The target is a BRCT domain-containing protein from Actinopolyspora, possibly a single domain of it: MYFNGTTILLIGGSAELEKFREWARRSGFRLAGRVGPEVRYVIADEDVLDGSCTPEQGRMLARARGSGLECLSPATGQSCLRMLLEGRTPEVGRSGTVLTGGR

The starting binder is a nanobody of 120 residues: ELQLVESGGGLVQAGGSLTVSCAASGRTSGIALMGWSRQAPGKERELVAGILSNGLAHYADTVKGRFTISRDNAKNTLYLQMNSLKPEDTAMYYCAAVLENSYSEAEIYWGQGTQVTVSG

Folding the sequences together gives this model.
């Protein structure tokens, strides 16, 4: 079972989010501009997640959270989805554990 | 400081079933994903299954239809129900967690592993 065709809502306008948008399109995800029943993930700029956002962005995030959607930063979201979709060791994180090629 | 402890591994006959568990403790807020990976002798570690906090699950092709991942968010515990086990499922099974952070890098934590051995 793959995530291809899964719908992601994007909230924000940062360069990091635009890089995520390109990666998601290449990976086969669908992108949405508003909360809807087909949305499975929300990727939002860190500023939006922190509340430093336009009123519209804030309303979208609040609606997504109220609907029980997972709301992640671009970096965390890409790491999670890449791990699930590709089935490989994740990118290096704060834990310091690198699992490529074993332990 | 997030700590992951696997349990439930053991020896089982081919065709049998086994459930492994992973208890998360310490800094458990903000866990975005939990998953199971496995490593057989002489092989690279591979993802077996993963689940997001909203319940969306993903499985490796080699285990689809046989394994079920589930997550009890209230207990911060991850489960992997393994049915119709085959000798090729023999491996050390590792729990993993990805923590959300407000910077550009995700925090990734791993447990010590629990051995599953399928005979026959």
């Amino acid at each position: 079972m793959y995530f291809n065709g899964t719908t992601i809502l994007l909230i924000g306008g940062s360069a990091e989010l635009e890089k995520f948008r390109e990666w998601a399109r290449r990976s086969g995800f669908r992108l949405a501009g508003r909360v809807g029943p087909e949305v499975r993930y929300v990727i939002a700029d860190e500023d939006v997640l922190d509340g430093s956002c336009t009123p519209e962005q804030g309303r979208m995030l609040a609606r997504a959270r109220g609907s029980g959607l997972e709301c992640l930063s671009p970096a965390t979201g890409q790491s999670c989805l890449r791990m699930l979709l590709e089935g490989r060791t994740p990118e290096v994180g704060r834990s310091g554990t690198v699992l490529t090629g074993g332990r | 400081e997030l700590q992951l402890v696997e349990s439930g591994g053991g020896l089982v006959q081919a065709g049998g079933s086994l459930t492994v568990s992973c208890a998360a403790s310490g800094r458990t807020s903000g866990i975005a994903l939990m998953g199971w990976s496995r490593q057989a002798p002489g092989k690279e570690r591979e993802l077996v299954a993963g689940i997001l906090s909203n319940g969306l699950a993903h499985y490796a092709d080699t285990v689809k239809g046989r394994f079920t991942i589930s997550r009890d968010n209230a207990k911060n515990t991850l489960y992997l129900q393994m049915n119709s086990l085959k000798p090729e499922d023999t491996a050390m099974y590792y729990c993993a967690a990805v923590l959300e952070n407000s910077y550009s890098e995700a925090e990734i934590y791993w447990g010590q592993g629990t051995q599953v051995t399928v005979s026959g």

The site centres on a helical, nonpolar patch of the target, C80, M83 and L84, met by binder L33, L47, L52 and V98. CDR2 also reaches target F3, R40, Y41 and E70, while CDR3 extends to E46, the stretch from L72 to T76, and the loop bearing P90 and R94. Numbering is sequential along each chain and follows no antibody scheme. All structures and binding effects here are model predictions, not experimental findings. Each candidate is made from the incumbent, the best design so far, and its substitutions carry forward only if it improves on that design.

The first candidate combines L33Y and V98L. Both original residues rest on target C80, and L33 also meets M83 and L84. In silico, affinity declines relative to the incumbent. No reliable pose emerges, but both replacements are larger and may crowd the helix.

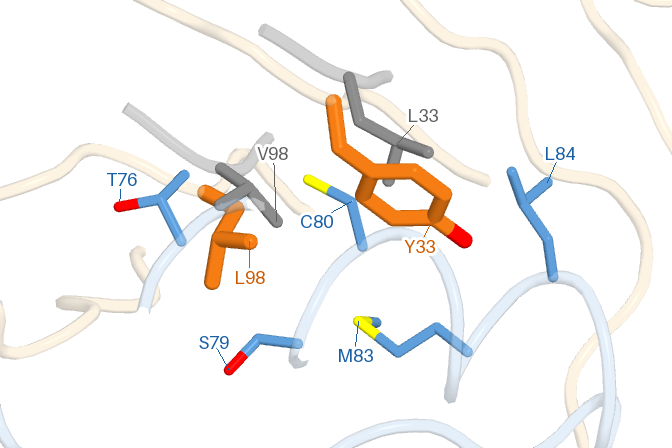
L33Y and V98L beside target C80, M83 and L84, with old side chains gray, new ones orange and target residues blue. Only one of the repeated predictions is pictured each time, with dashes for its possible hydrogen bonds; the discussion ignores those that don't recur across predictions.

H58Y and E100L replace a histidine that touches target F3 and hydrogen-bonds to the L84 backbone, and a glutamate that bonds to S73 and lies against L72 and T76. Predicted binding is weaker than the incumbent's. The new geometry is uncertain, though leucine cannot reproduce glutamate's side-chain hydrogen bonds.

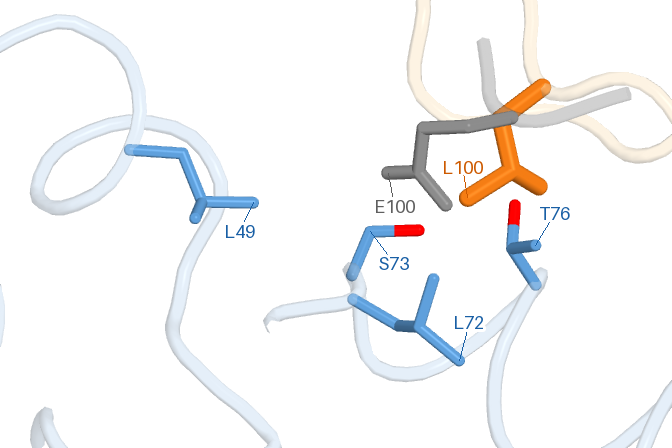
E100L, overlaid on the earlier pose, near target L72, S73 and T76.

S53T and H58T alter the hydrogen-bond partners of target E70 and the L84 backbone, respectively. If both are made, the incumbent is expected to remain the better binder. The variant cannot be placed with confidence; threonine may be too short to stand in for histidine.

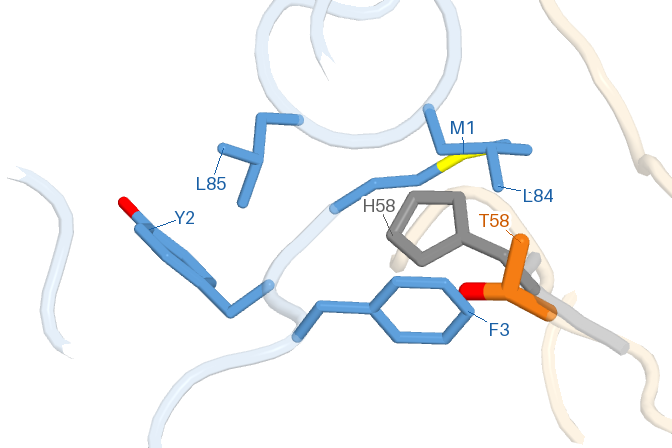
H58T near target M1, F3 and L84.

L52D changes a leucine lying against target Y41, C80 and L84, while E100M changes the partner of target S73. Computed affinity falls, with no dependable pose. Burying a carboxylate among nonpolar groups is usually costly, but either substitution could be responsible.

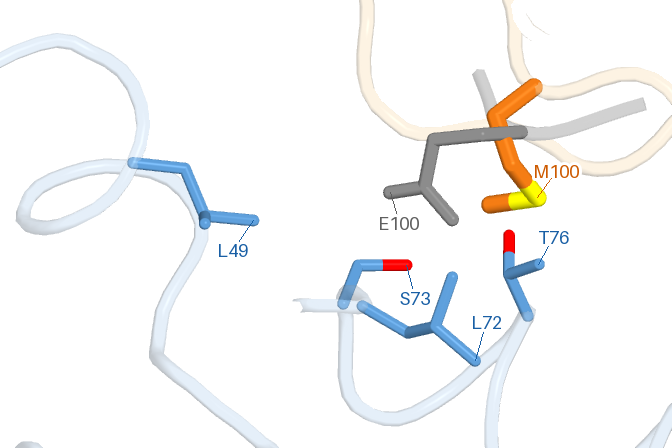
E100M, overlaid on the earlier pose, near target L72, S73 and T76.

Y103S and I108D replace a tyrosine with a backbone hydrogen bond to target E46 and an isoleucine resting on P90. Modelled binding is on par with that of the incumbent, which stays. In a shifted pose, S103 has no steady partner, D108 grazes target T89, and binder E100 loses its packing on L72 and T76. A new salt bridge from binder E44 to target R88 may offset these losses.

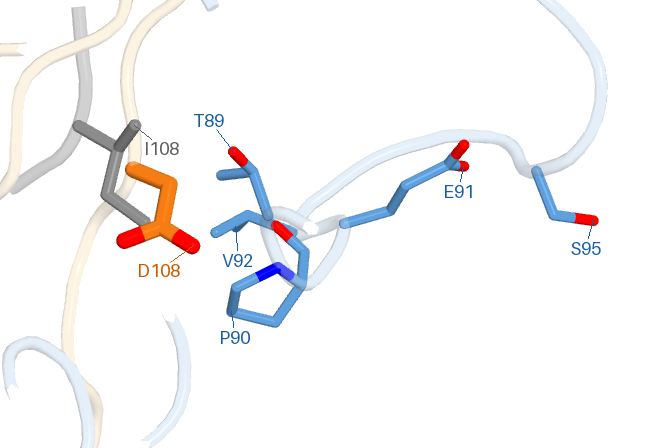
I108D near target T89, P90 and E91.

S53N and H58F return to the residues that bond to target E70 and the L84 backbone. With this pair in place, the incumbent is predicted to bind better. The contacts are unresolved, but phenylalanine offers a ring without histidine's hydrogen-bonding nitrogens, which may matter here.

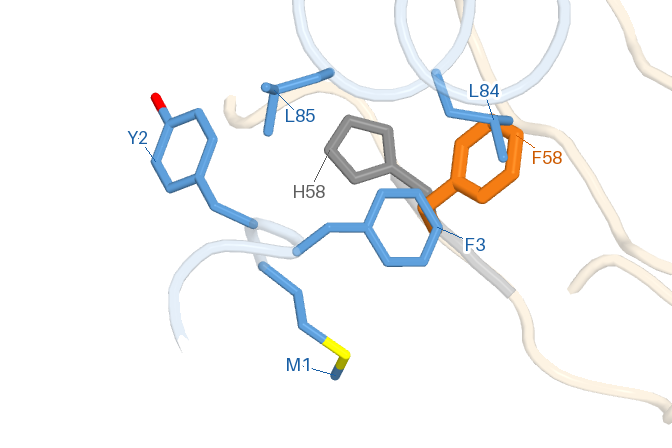
H58F, overlaid on the earlier pose, near target F3 and L84.

A32R enlarges an alanine that brushes target E70, L72, T76 and C80, and L56F enlarges a leucine against F3, R40 and Y41. In silico, affinity is about level with the incumbent's, and neither is kept. Arginine could in principle pair with E70, but there is no trustworthy pose to show it.

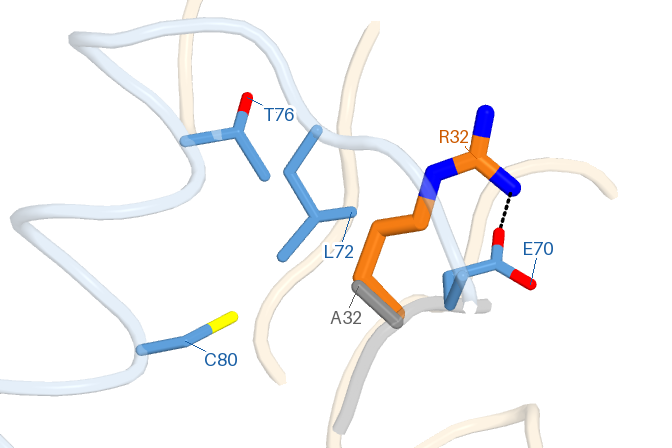
A32R near target E70, L72, T76 and C80.

L33I alone reshapes the side chain lying on target C80, M83 and L84. Its predicted binding is weaker, and its pose is uncertain. Since the two residues are isomers, shape is the likely cause: branching next to the backbone may fit this patch less well.

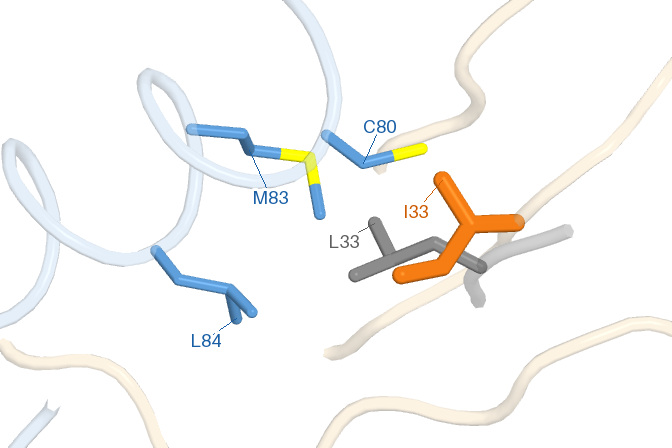
L33I beside target C80, M83 and L84.

G50M adds a side chain where the binder just reaches target L84, and L52F places a ring at the contact with Y41, C80 and L84. If both go ahead, the incumbent is expected to stay in front. No clear pose results, and the combined bulk may exceed the space available.

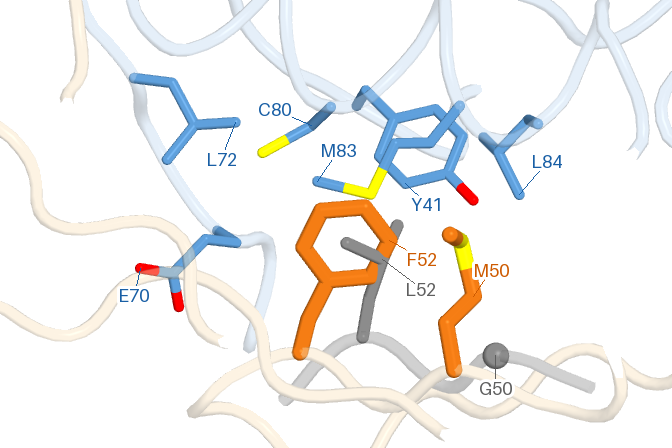
G50M and L52F near target Y41, C80 and L84.

R27I changes a residue with no steady target contact, and L33H revisits the leucine on target C80, M83 and L84. Computed affinity declines, again without a settled structure. A polar ring plausibly suits this patch poorly, although R27I cannot be excluded as a cause.

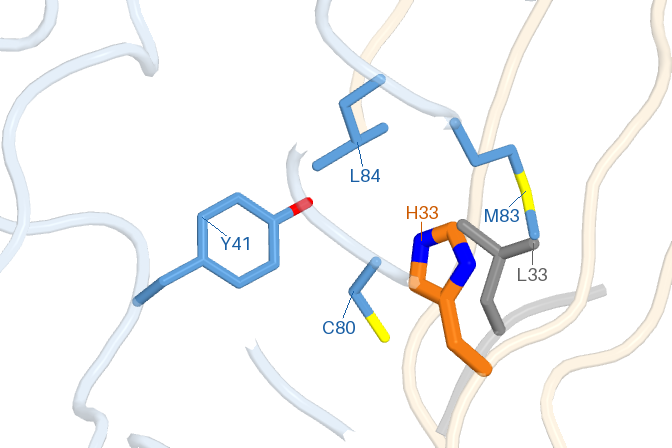
L33H near target Y41, C80, M83 and L84.

H58S, A106P and I108D come together. H58 touches target F3 and L84, A106 skims T76, S79 and V92 to R94, and I108 rests on P90. Modelled binding is weaker than the incumbent's. Without a reliable pose the effects cannot be separated, though every candidate so far lacking H58 has lost ground.

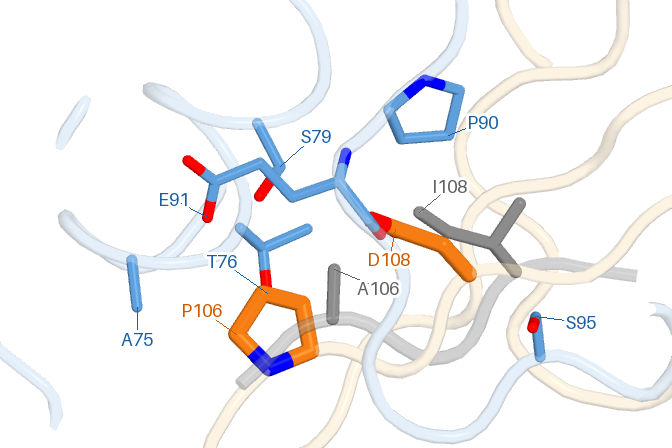
A106P and I108D near target T76, S79 and P90.

E100L and E105T remove two carboxylates, one bonded to target S73 and one only grazing A75. Should both be made, the incumbent is predicted to be the stronger binder. The pose is undetermined, and E100, with more contacts to lose, is the likelier source.

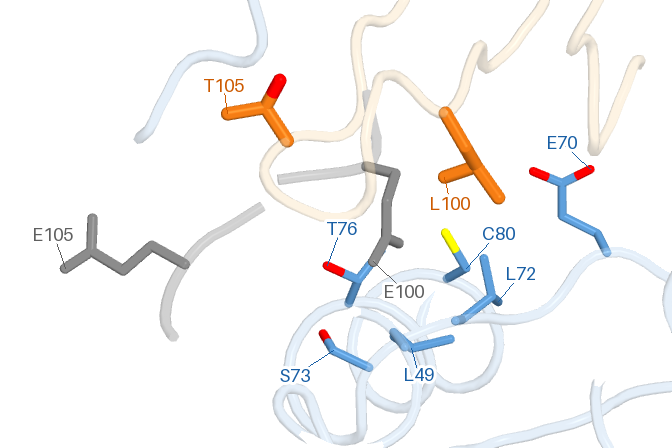
E100L and E105T with target L72, S73 and T76.

E100I changes that glutamate alone, at its contact with target L72, S73 and T76. In silico, affinity drops. Although the variant has no dependable pose, the isolated result suggests that nonpolar packing cannot replace the hydrogen bonds to S73.

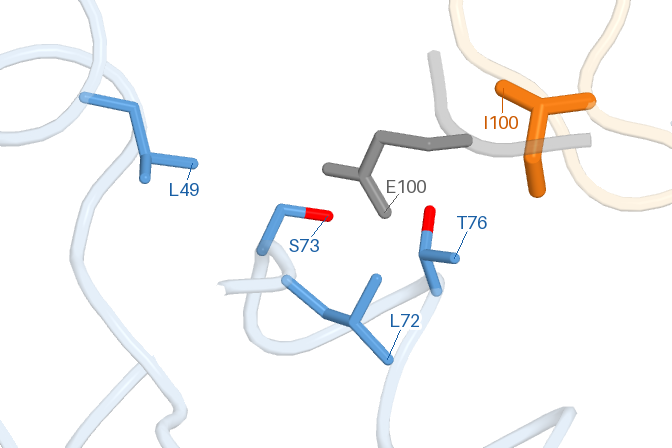
E100I near target L72, S73 and T76.

L52I, Y103R and E107L alter the leucine on target Y41, C80 and L84, the tyrosine linked to E46, and a glutamate salt-bridged to R94. Predicted binding is stronger, and this candidate becomes the incumbent with all three substitutions. I52 now lies against target F3 and Y41, L107 meets target G96 and V98, and R103 has no steady partner. Binder S53 gains packing on target E70, while E100 loses its contact with L72. The new packing may outweigh the lost salt bridge, but no single substitution can be credited.

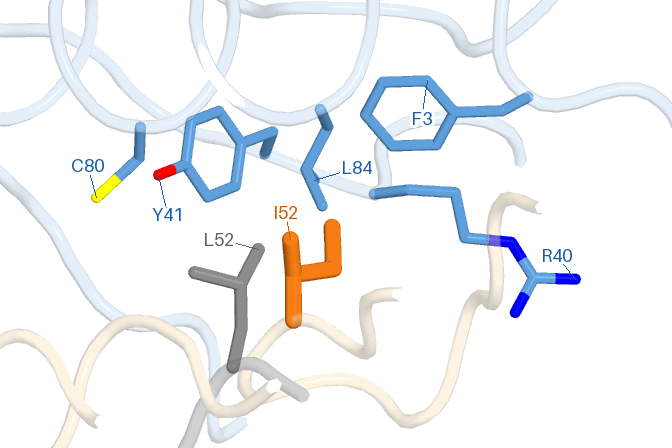
L52I among target F3, Y41, C80 and L84.

Next come A106P and I108Y. In the incumbent, A106 rests on target T76 and L99, and I108 on M83 and P90; their backbones bond to target L99 and to G96 and T97, respectively. If both go ahead, the incumbent is predicted to be outperformed by a wide margin, so both are kept. The pose shifts, with P106 against target A75 and T76, and Y108 covering M83, P90 and T97 while hydrogen-bonding to S79. Binder R103 now engages target E46 and forms a salt bridge with D47. Proline may stiffen CDR3 while tyrosine spans helix and loop, though their shares are unknown.

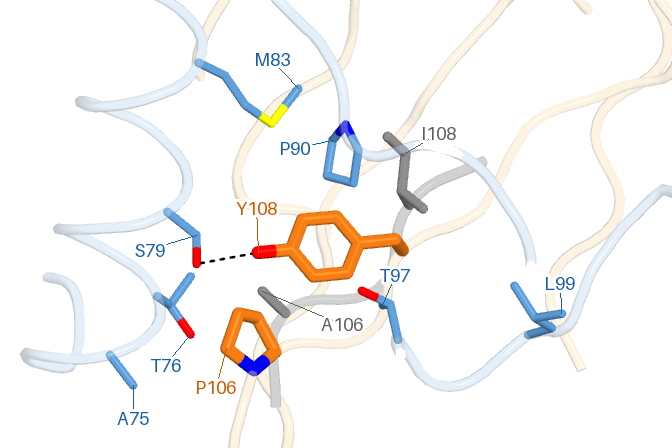
A106P and I108Y with target A75, T76, S79, M83 and P90.

E100G strips away the side chain bonded to target S73 and T76, and P106S replaces the ring on A75 and T76. Computed affinity declines relative to the new incumbent. G100 scarcely reaches T76, while S106 keeps that contact and bonds to target S79. The hydrogen bonds from binder R103 to E46 and Y108 to S79 disappear. Gains along the target's R94 to V98 loop apparently cannot repay the lost bonds and a presumably looser CDR3.

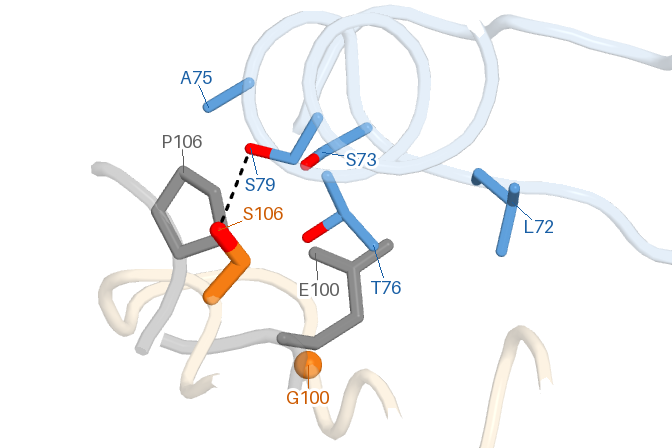
E100G and P106S near target S73, A75, T76 and S79.

N101D, R103F and Y109T are tried together. N101 has no steady contact and Y109 only brushes target T100, whereas R103 engages E46 and forms salt bridges with D47 and D50. Modelled binding is far weaker, with no reliable pose. Removing a positive charge and adding a negative one near this acidic patch is a plausible cause.

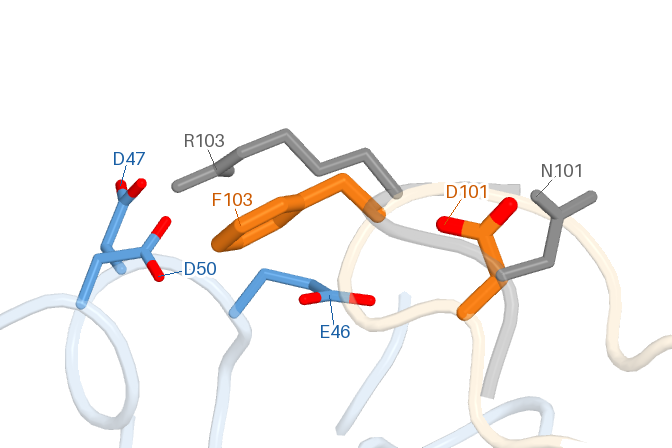
R103F and N101D, overlaid on the earlier pose, near target E46, D47 and D50.

L56V alone shortens a side chain resting on target Y41. With this change, the incumbent is expected to be surpassed, and the variant takes its place. V56 lies against target R40, and binder I52 gains C80 and L81. Binder Y108 gains target T89 but loses its bond to S79. The smaller residue may let CDR2 settle closer to the helix.

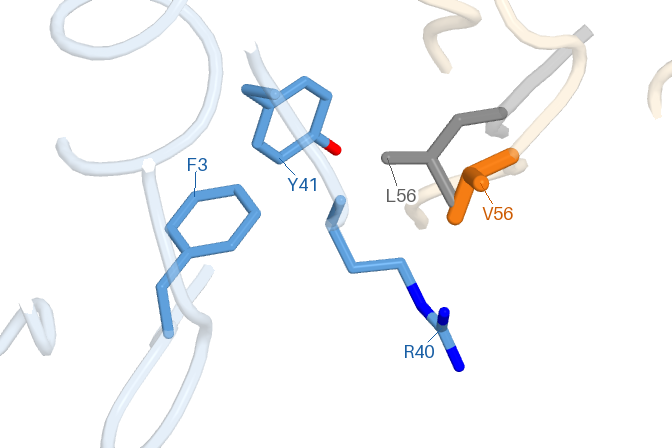
L56V beside target F3, R40 and Y41.

R103Y, L107K and Y108T replace the arginine at target E46, D47 and D50, the leucine on R94, and the tyrosine against M83, T89, P90 and G93. In silico, affinity falls far below the incumbent's. No firm pose is available, but lost salt bridges, a lysine beside target R94 and the missing ring at 108 could each contribute.

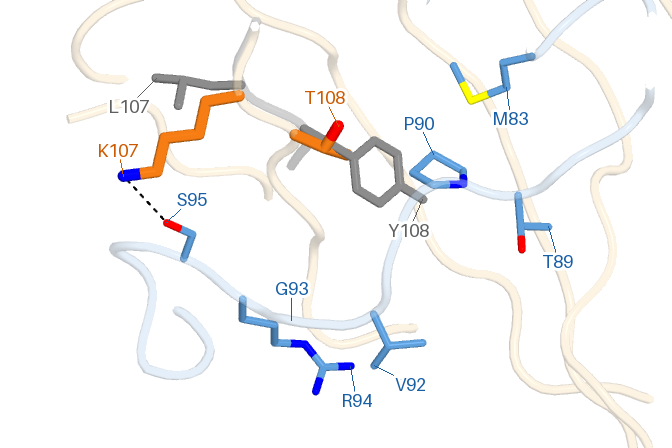
L107K and Y108T near target M83, P90 and R94.

The best design is therefore the L56V candidate, which also carries L52I, Y103R, A106P, E107L and I108Y. Its modelled interface is confident, and it is predicted to bind far better than the start: ELQLVESGGGLVQAGGSLTVSCAASGRTSGIALMGWSRQAPGKERELVAGIISNGVAHYADTVKGRFTISRDNAKNTLYLQMNSLKPEDTAMYYCAAVLENSRSEPLYYWGQGTQVTVSG

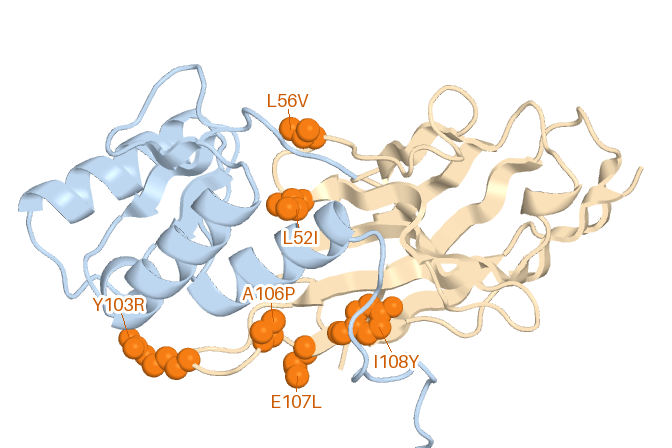
The final complex, with the target pale blue, the binder pale orange and side chains that differ from the start as orange spheres.

For this target, the predictions favor closely fitted aliphatic side chains over the C80, M83 and L84 patch, supplied by binder L33, L47, I52 and V98. Position 33 prefers leucine even to its isomer. At the edge, valine improves on leucine at 56, and histidine is the safer choice at 58, although it was never changed alone.

In CDR3, they favor E100 for hydrogen bonds to target S73 and T76, despite the like charge of nearby E46, and R103 facing the acidic D47 and D50. They also favor proline at 106 against target A75 and T76, leucine at 107 along R94, and tyrosine at 108 between M83 and P90. The support for 103 and 106 to 108 comes from combinations and may depend on context, since A106P also appears in a losing candidate. They argue against extra bulk or polarity over the central patch, nonpolar residues at 100, and combinations that give up the arginine at 103 once it has found its acidic partners.